Interviewer: The target is an HPr family phosphocarrier protein from Planctomycetia: MVSGDAYQEDEVPGQVKGGDMARRSETRKVTVAHAPGLHARPCLAIVNTVRRFQSEVTICNGDKVANAAEILEIMSLGVPQGTEVTLHAKGPDALEAIDTLEKLFVDNFGFES

The starting design is a 72-residue minibinder: SEQEEREEGFAMEQLLGFAARLRKKPGLTKADLRREFREFFERTAAQIRSPDVIEVLRQLVEGALERAEAAA

The predicted pose of the binder on its target:
Amino acid sequence: MVSGDAYQEDEVPGQVKGGDMARRSETRKVTVAHAPGLHARPCLAIVNTVRRFQSEVTICNGDKVANAAEILEIMSLGVPQGTEVTLHAKGPDALEAIDTLEKLFVDNFGFES
Amino acid sequence: SEQEEREEGFAMEQLLGFAARLRKKPGLTKADLRREFREFFERTAAQIRSPDVIEVLRQLVEGALERAEAAA
Repeated sequence: MVSGDAYQEDEVPGQVKGGDMARRSETRKVTVAHAPGLHARPCLAIVNTVRRFQSEVTICNGDKVANAAEILEIMSLGVPQGTEVTLHAKGPDALEAIDTLEKLFVDNFGFES
Repeated sequence: SEQEEREEGFAMEQLLGFAARLRKKPGLTKADLRREFREFFERTAAQIRSPDVIEVLRQLVEGALERAEAAA
């Protein structure tokens, strides 16, 4: 009888920590609870927030993707109330960026629901 | 308010329509873009009663213009 499988372990020693931080990537699902959806004020809040960070952020609604720094792209997503969208952040402060953006969605962009 | 929500929707729809038409015009200079966005803002703001919504429109237009100028 011949055992066909060989176990291999791969480790990548010596990886530079600074390079790993620059390649940080975060993904988060959030729901648009705001009554009219991603209308003018939510879109402005998103753009103004993203501009505080060094990471590139995108918002996905199904097949539609928007650069979160581009006001017209976000507005063009046409996200209605109750829709779940996916946030992607990549860069040195990706976690902080995506945490801050998630909080905007959770806090309903400062609107009372 | 319901009026402000309606006016924000109007502003958003007008800006998206304007931007779509502007993309169909090749060869616009940065000076052309500034004139087009200023005229759009003035025309659209005149149809809005809420000062807060006019300020929202101004910020939307500034953001859209900044991106259009960067691409020109």

How does it sit on the target?

Designer: Its first and third helices form the interface. On helix 1, Met12, Leu15, Leu16 and Ala19 cover a patch around the target's Leu72 and Met75, while Glu8 pairs with the target's Arg41. On helix 3, Val56, Gln59, Leu60 and Ala64 supply packing, and Glu66 and Arg67 form salt bridges. All structures and changes in binding here are predictions, not measurements.

Interviewer: The binder's Val56 rests against the target's Arg41. What does Val56→Gln do?

Designer: That candidate ranks far lower, so the starting design remains the template, the best design so far. Glutamine contacts the target's Leu44 instead. A polar amide probably suits this spot less than a compact hydrophobic group.

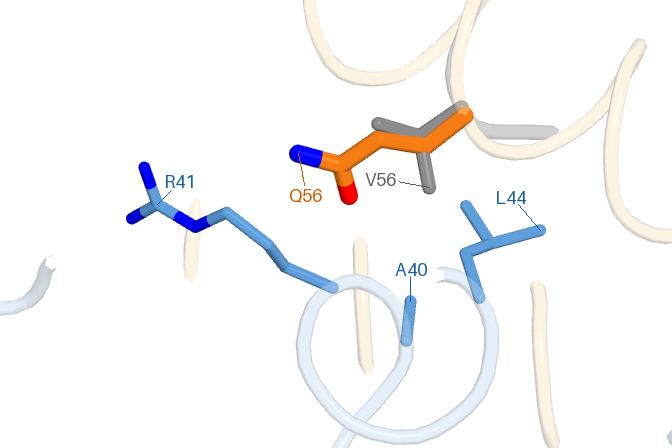
Val56→Gln, with the old side chain gray, the new one orange, and target residues Ala40, Arg41 and Leu44 blue. The close-ups each come from a single predicted structure, whose polar contacts are dashed; the text follows the consensus of the predictions, so the two can differ.

Interviewer: The binder's Leu15 lies against the target's Leu72 and Met75. What about Leu15→Phe together with Val56→Trp?

Designer: The pair is predicted to be strongly deleterious. No reliable pose emerges, so there are no contacts to interpret. Crowding by the larger rings is plausible, but this candidate cannot separate their effects.

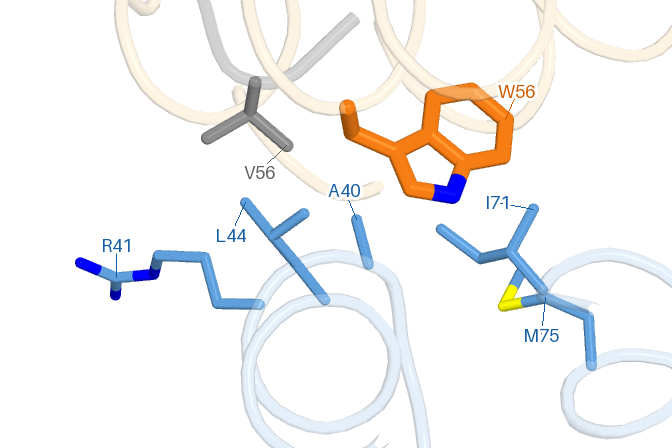
Val56→Trp among target residues Ala40, Arg41, Leu44, Ile71 and Met75.

Interviewer: And Glu66→Arg, where the glutamate forms a salt bridge with the target's Arg51?

Designer: It comes out behind in the prediction. The new arginine still touches Arg51, but two positive charges now sit close together, and they probably repel.

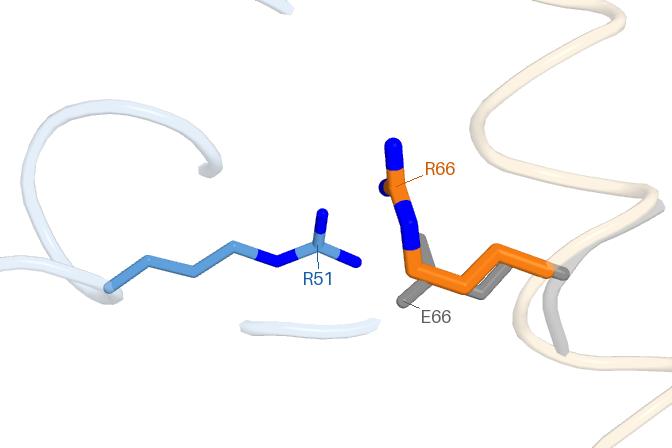
Glu66→Arg beside the target's Arg51.

Interviewer: The binder's Arg67 lies against the target's Glu70 and pairs with its charge. How does Arg67→Ser fare?

Designer: It ranks higher and becomes the template. Serine hydrogen-bonds to Glu70. Perhaps arginine's bulky guanidinium group fits awkwardly here, costing more than its salt bridge returns.

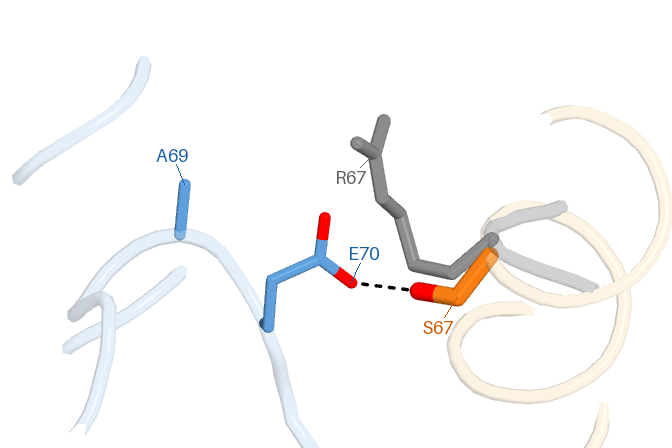
Arg67→Ser with the target's Ala69 and Glu70.

Interviewer: What happens with Leu16→Arg, where the leucine contacts the target's Met75?

Designer: It is predicted to impair binding severely. Arginine only grazes Met75, so the likely cost is losing hydrophobic packing while bringing a charge to a nonpolar patch.

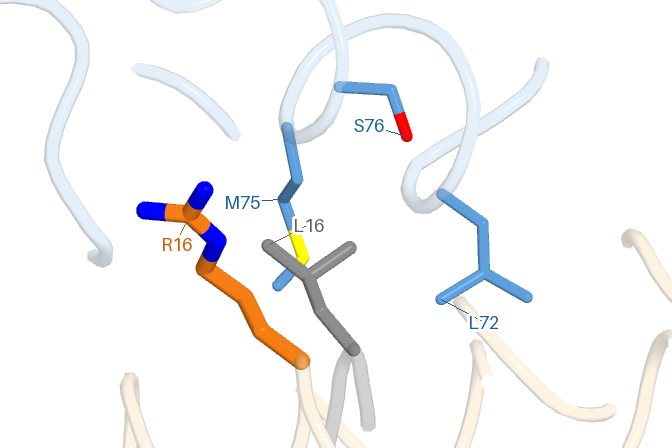
Leu16→Arg near the target's Leu72, Met75 and Ser76.

Interviewer: Glu5→Leu and Val53→Ala come together. The glutamate only brushes the target's Pro36, as the valine does its Arg41. What follows?

Designer: The pair is predicted to be beneficial, and both replacements enter the template. Leu5 settles against Pro36, while Ala53 has no lasting target contact. Covering the nonpolar proline ring could explain the gain, though neither replacement is tested alone.

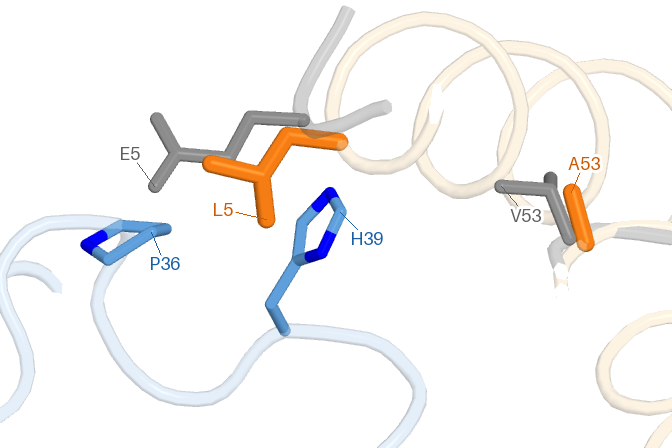
Glu5→Leu and Val53→Ala, with the target's Pro36 and His39.

Interviewer: The binder's Ser67 hydrogen-bonds to the target's Glu70. What about Ser67→Asn?

Designer: It ranks about level, so serine stays. Asparagine touches Glu70 and hydrogen-bonds to the target backbone at Ala69 and Ile71. The binder's Leu5 also gains a backbone hydrogen bond to the target's His39. These bonds may only repay the cost of taking polar groups out of water.

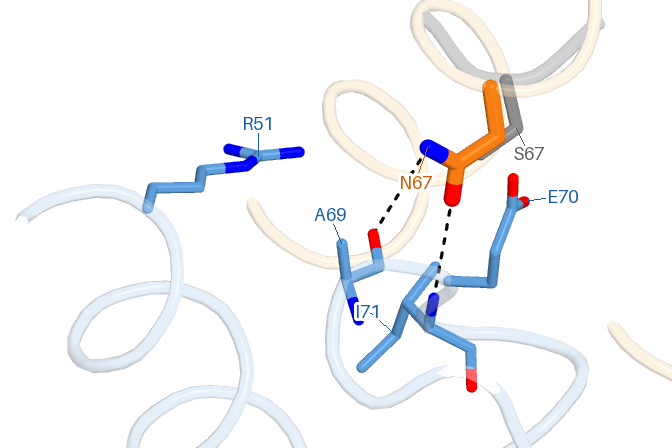
Ser67→Asn with target residues Arg51, Ala69, Glu70 and Ile71.

Interviewer: And Asp52→Asn, at a residue that just reaches the target's Arg41?

Designer: The replacement is predicted to be neutral and is not kept. Asparagine makes the same marginal contact, suggesting that this charge contributes little.

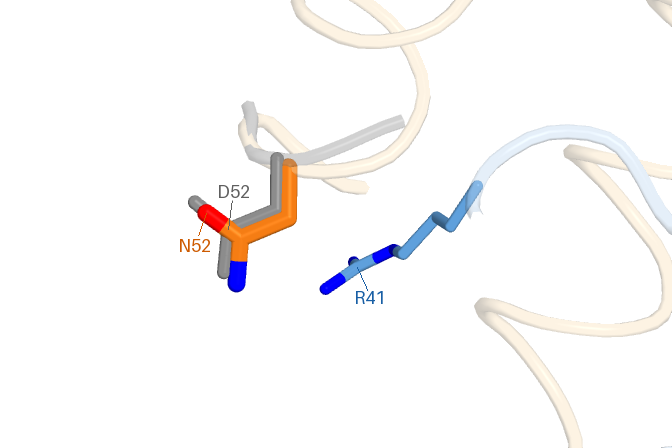
Asp52→Asn near the target's Arg41.

Interviewer: How does Ser67→Lys compare with serine and its hydrogen bond to the target's Glu70?

Designer: The two come out about even in the prediction, and serine remains. Lysine lies against Glu70 without that bond. Since serine, asparagine and lysine rank alike, the earlier gain probably owes more to removing arginine than to any particular new contact.

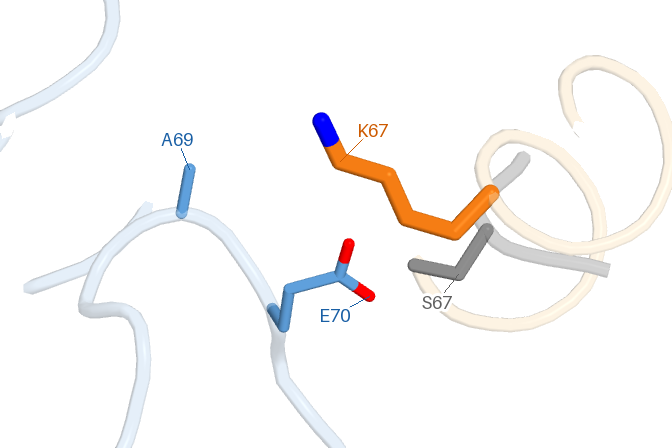
Ser67→Lys with the target's Ala69 and Glu70.

Interviewer: The binder's Glu8 pairs with the target's Arg41, and Met12 contacts the target's His39, Ala40 and Met75. What do Glu8→Asp and Met12→Tyr do together?

Designer: That candidate ranks far lower. Yet aspartate keeps the salt bridge, and tyrosine keeps methionine's partners while adding a hydrogen bond to the Met75 backbone. The contacts don't explain the drop, and either replacement could be responsible.

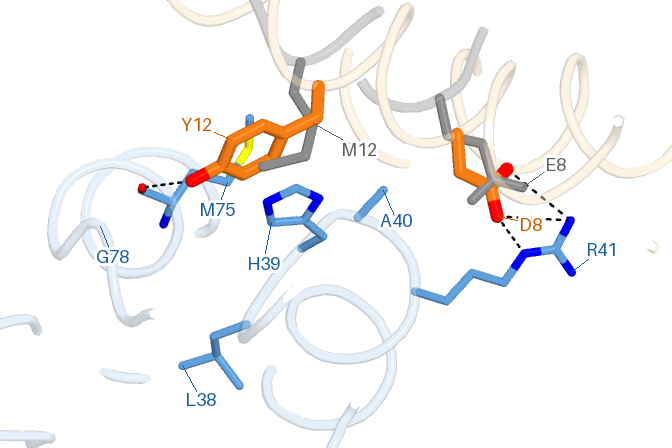
Glu8→Asp and Met12→Tyr, with target residues including His39, Ala40, Arg41 and Met75.

Interviewer: What about Met12→Ala with Leu16→Ala, at two positions that both press against the target's Met75?

Designer: Together they are predicted to impair binding greatly. Ala12 scarcely reaches Met75, and Ala16 only skims the target's Leu72. Methyl groups seem too short to cover this patch, though each replacement's share of the loss is unknown.

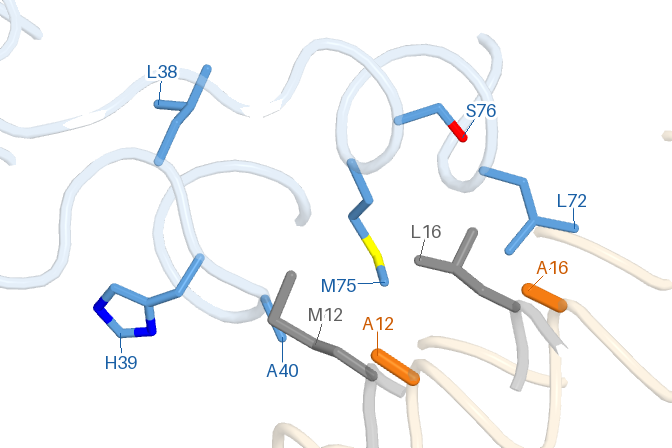
Met12→Ala and Leu16→Ala, with target residues including His39, Ala40, Leu72 and Met75.

Interviewer: The binder's Gly63 makes faint contact with the target's Arg51 and Ile71. How does Gly63→Leu fare?

Designer: It is predicted to improve binding and joins the template. Leucine nestles against the target's Val47 and Ile71, although the binder's Leu60 loses contact with the target's Ala40. The new side chain probably fills a hydrophobic gap, and it may also steady the helix, since leucine favors helices more than glycine does.

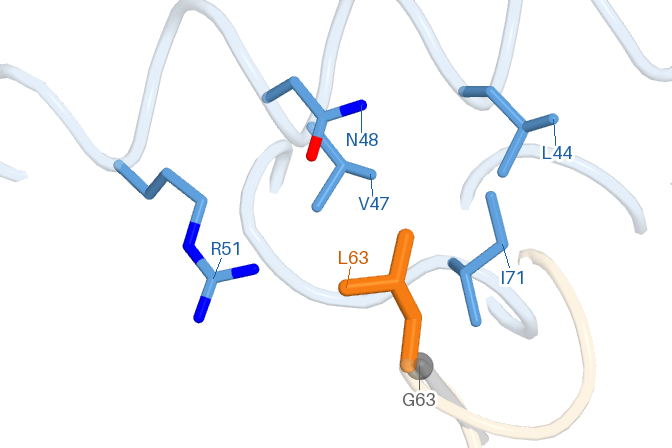
Gly63→Leu among target residues Leu44, Val47, Asn48, Arg51 and Ile71.

Interviewer: And Glu69→Leu, where the glutamate has no persistent contact with the target?

Designer: It ranks about the same, leaving the template unchanged. Leucine finds no steady partner either, presumably because the position lies outside the interface.

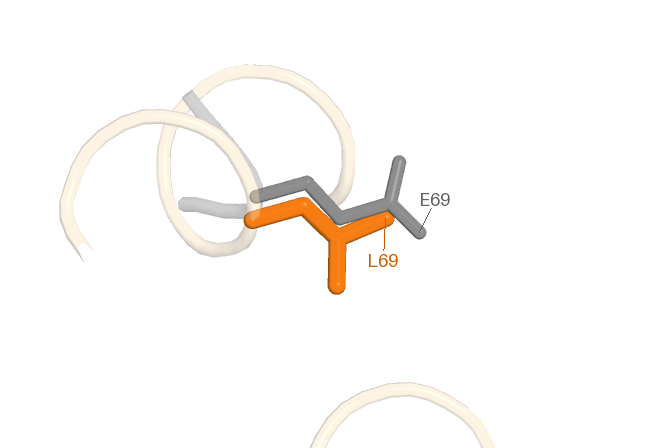
Glu69→Leu, with no target residue close enough to be drawn.

Interviewer: The binder's Val56 still rests on the target's Arg41. What does Val56→Trp do alone?

Designer: It comes out far behind in the prediction. Tryptophan keeps the Arg41 contact, but contacts change on helix 1. Glu8 gains packing against the target's His39 and Ala40 and a hydrogen bond to the Ala40 backbone, while Leu5 loses a contact it has with His39 in the template. The large ring may force the binder to sit differently.

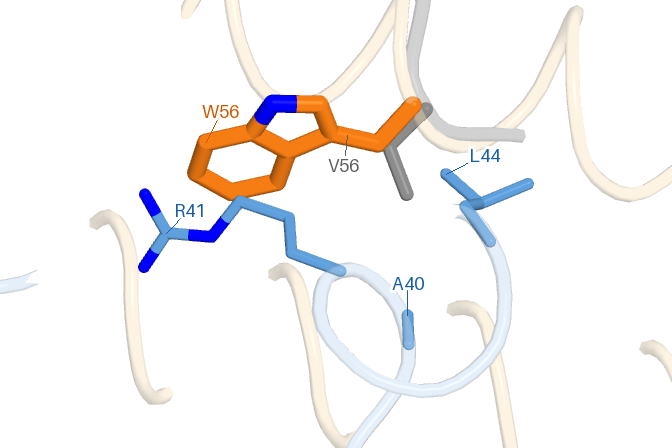
Val56→Trp with the target's Ala40, Arg41 and Leu44.

Interviewer: And Val56→Ile, at that same contact with Arg41?

Designer: That is predicted to be neutral, so valine stays. Isoleucine touches the target's Arg41 and Leu44. Set beside glutamine and tryptophan, it suggests that this site suits a modest, branched hydrophobic side chain.

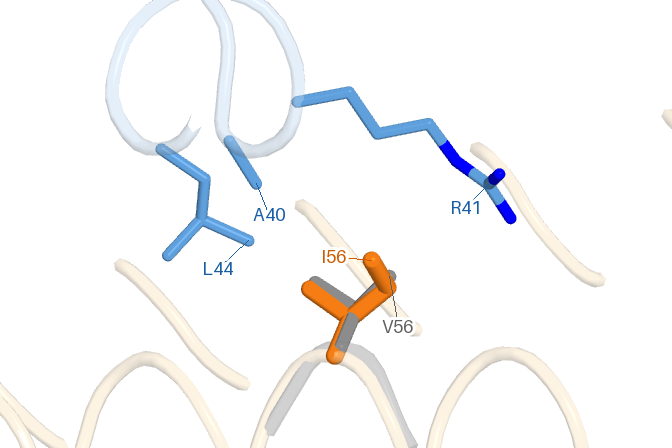
Val56→Ile with the target's Ala40, Arg41 and Leu44.

Interviewer: The binder's Glu8 lies along the target's Arg41 and forms a salt bridge with it. What about Glu8→Pro?

Designer: It ranks lower. Proline only brushes the target's Ala40 and Arg41, and the binder's Leu5 loses its packing against the target's Pro36 and His39. The missing salt bridge probably matters, and proline may also distort the helix.

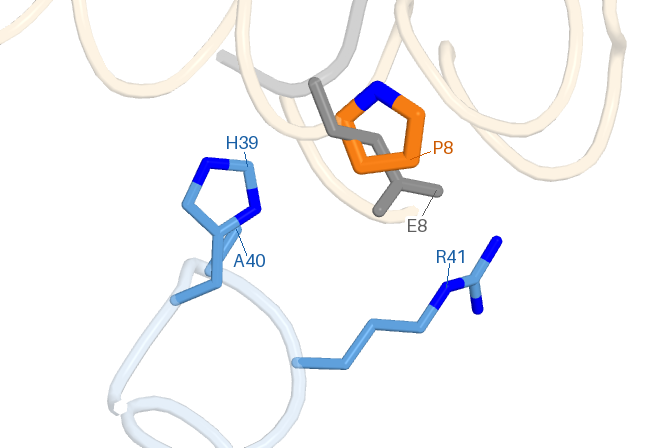
Glu8→Pro near the target's His39, Ala40 and Arg41.

Interviewer: Which design is best overall?

Designer: The one carrying Glu5→Leu, Val53→Ala, Gly63→Leu and Arg67→Ser. It ranks far higher than the start, and its interface is predicted with confidence. Its sequence is: SEQELREEGFAMEQLLGFAARLRKKPGLTKADLRREFREFFERTAAQIRSPDAIEVLRQLVELALESAEAAA

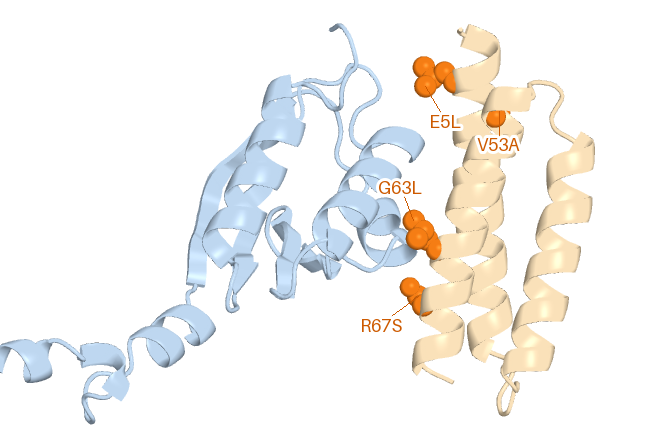
The whole final complex, with the target pale blue, the binder pale orange, and side chains that differ from the start as orange spheres.

Interviewer: What does this target want from a binder?

Designer: The predictions favor a hydrophobic center with complementary charges at its edges. On helix 1, Met12, Leu15, Leu16 and Ala19 cover the target's Leu72 and Met75, and Leu5 may help by reaching its Pro36 and His39. On helix 3, Leu60, Leu63 and Ala64 cover the target's Leu44, Val47, Ile71 and Leu72, while valine or isoleucine suits position 56. Glutamates at binder positions 8 and 66 meet the target's Arg41 and Arg51, and position 67 accepts serine, asparagine or lysine.

The predictions disfavor arginine at binder positions 16, 66 and 67, glutamine or tryptophan at 56, and proline at 8. They also weigh against shrinking Met12 and Leu16 together, or combining Asp8 with Tyr12. Extra hydrogen bonds do not ensure a predicted gain, and added hydrophobic bulk is favored where it appears to fill a gap against the target.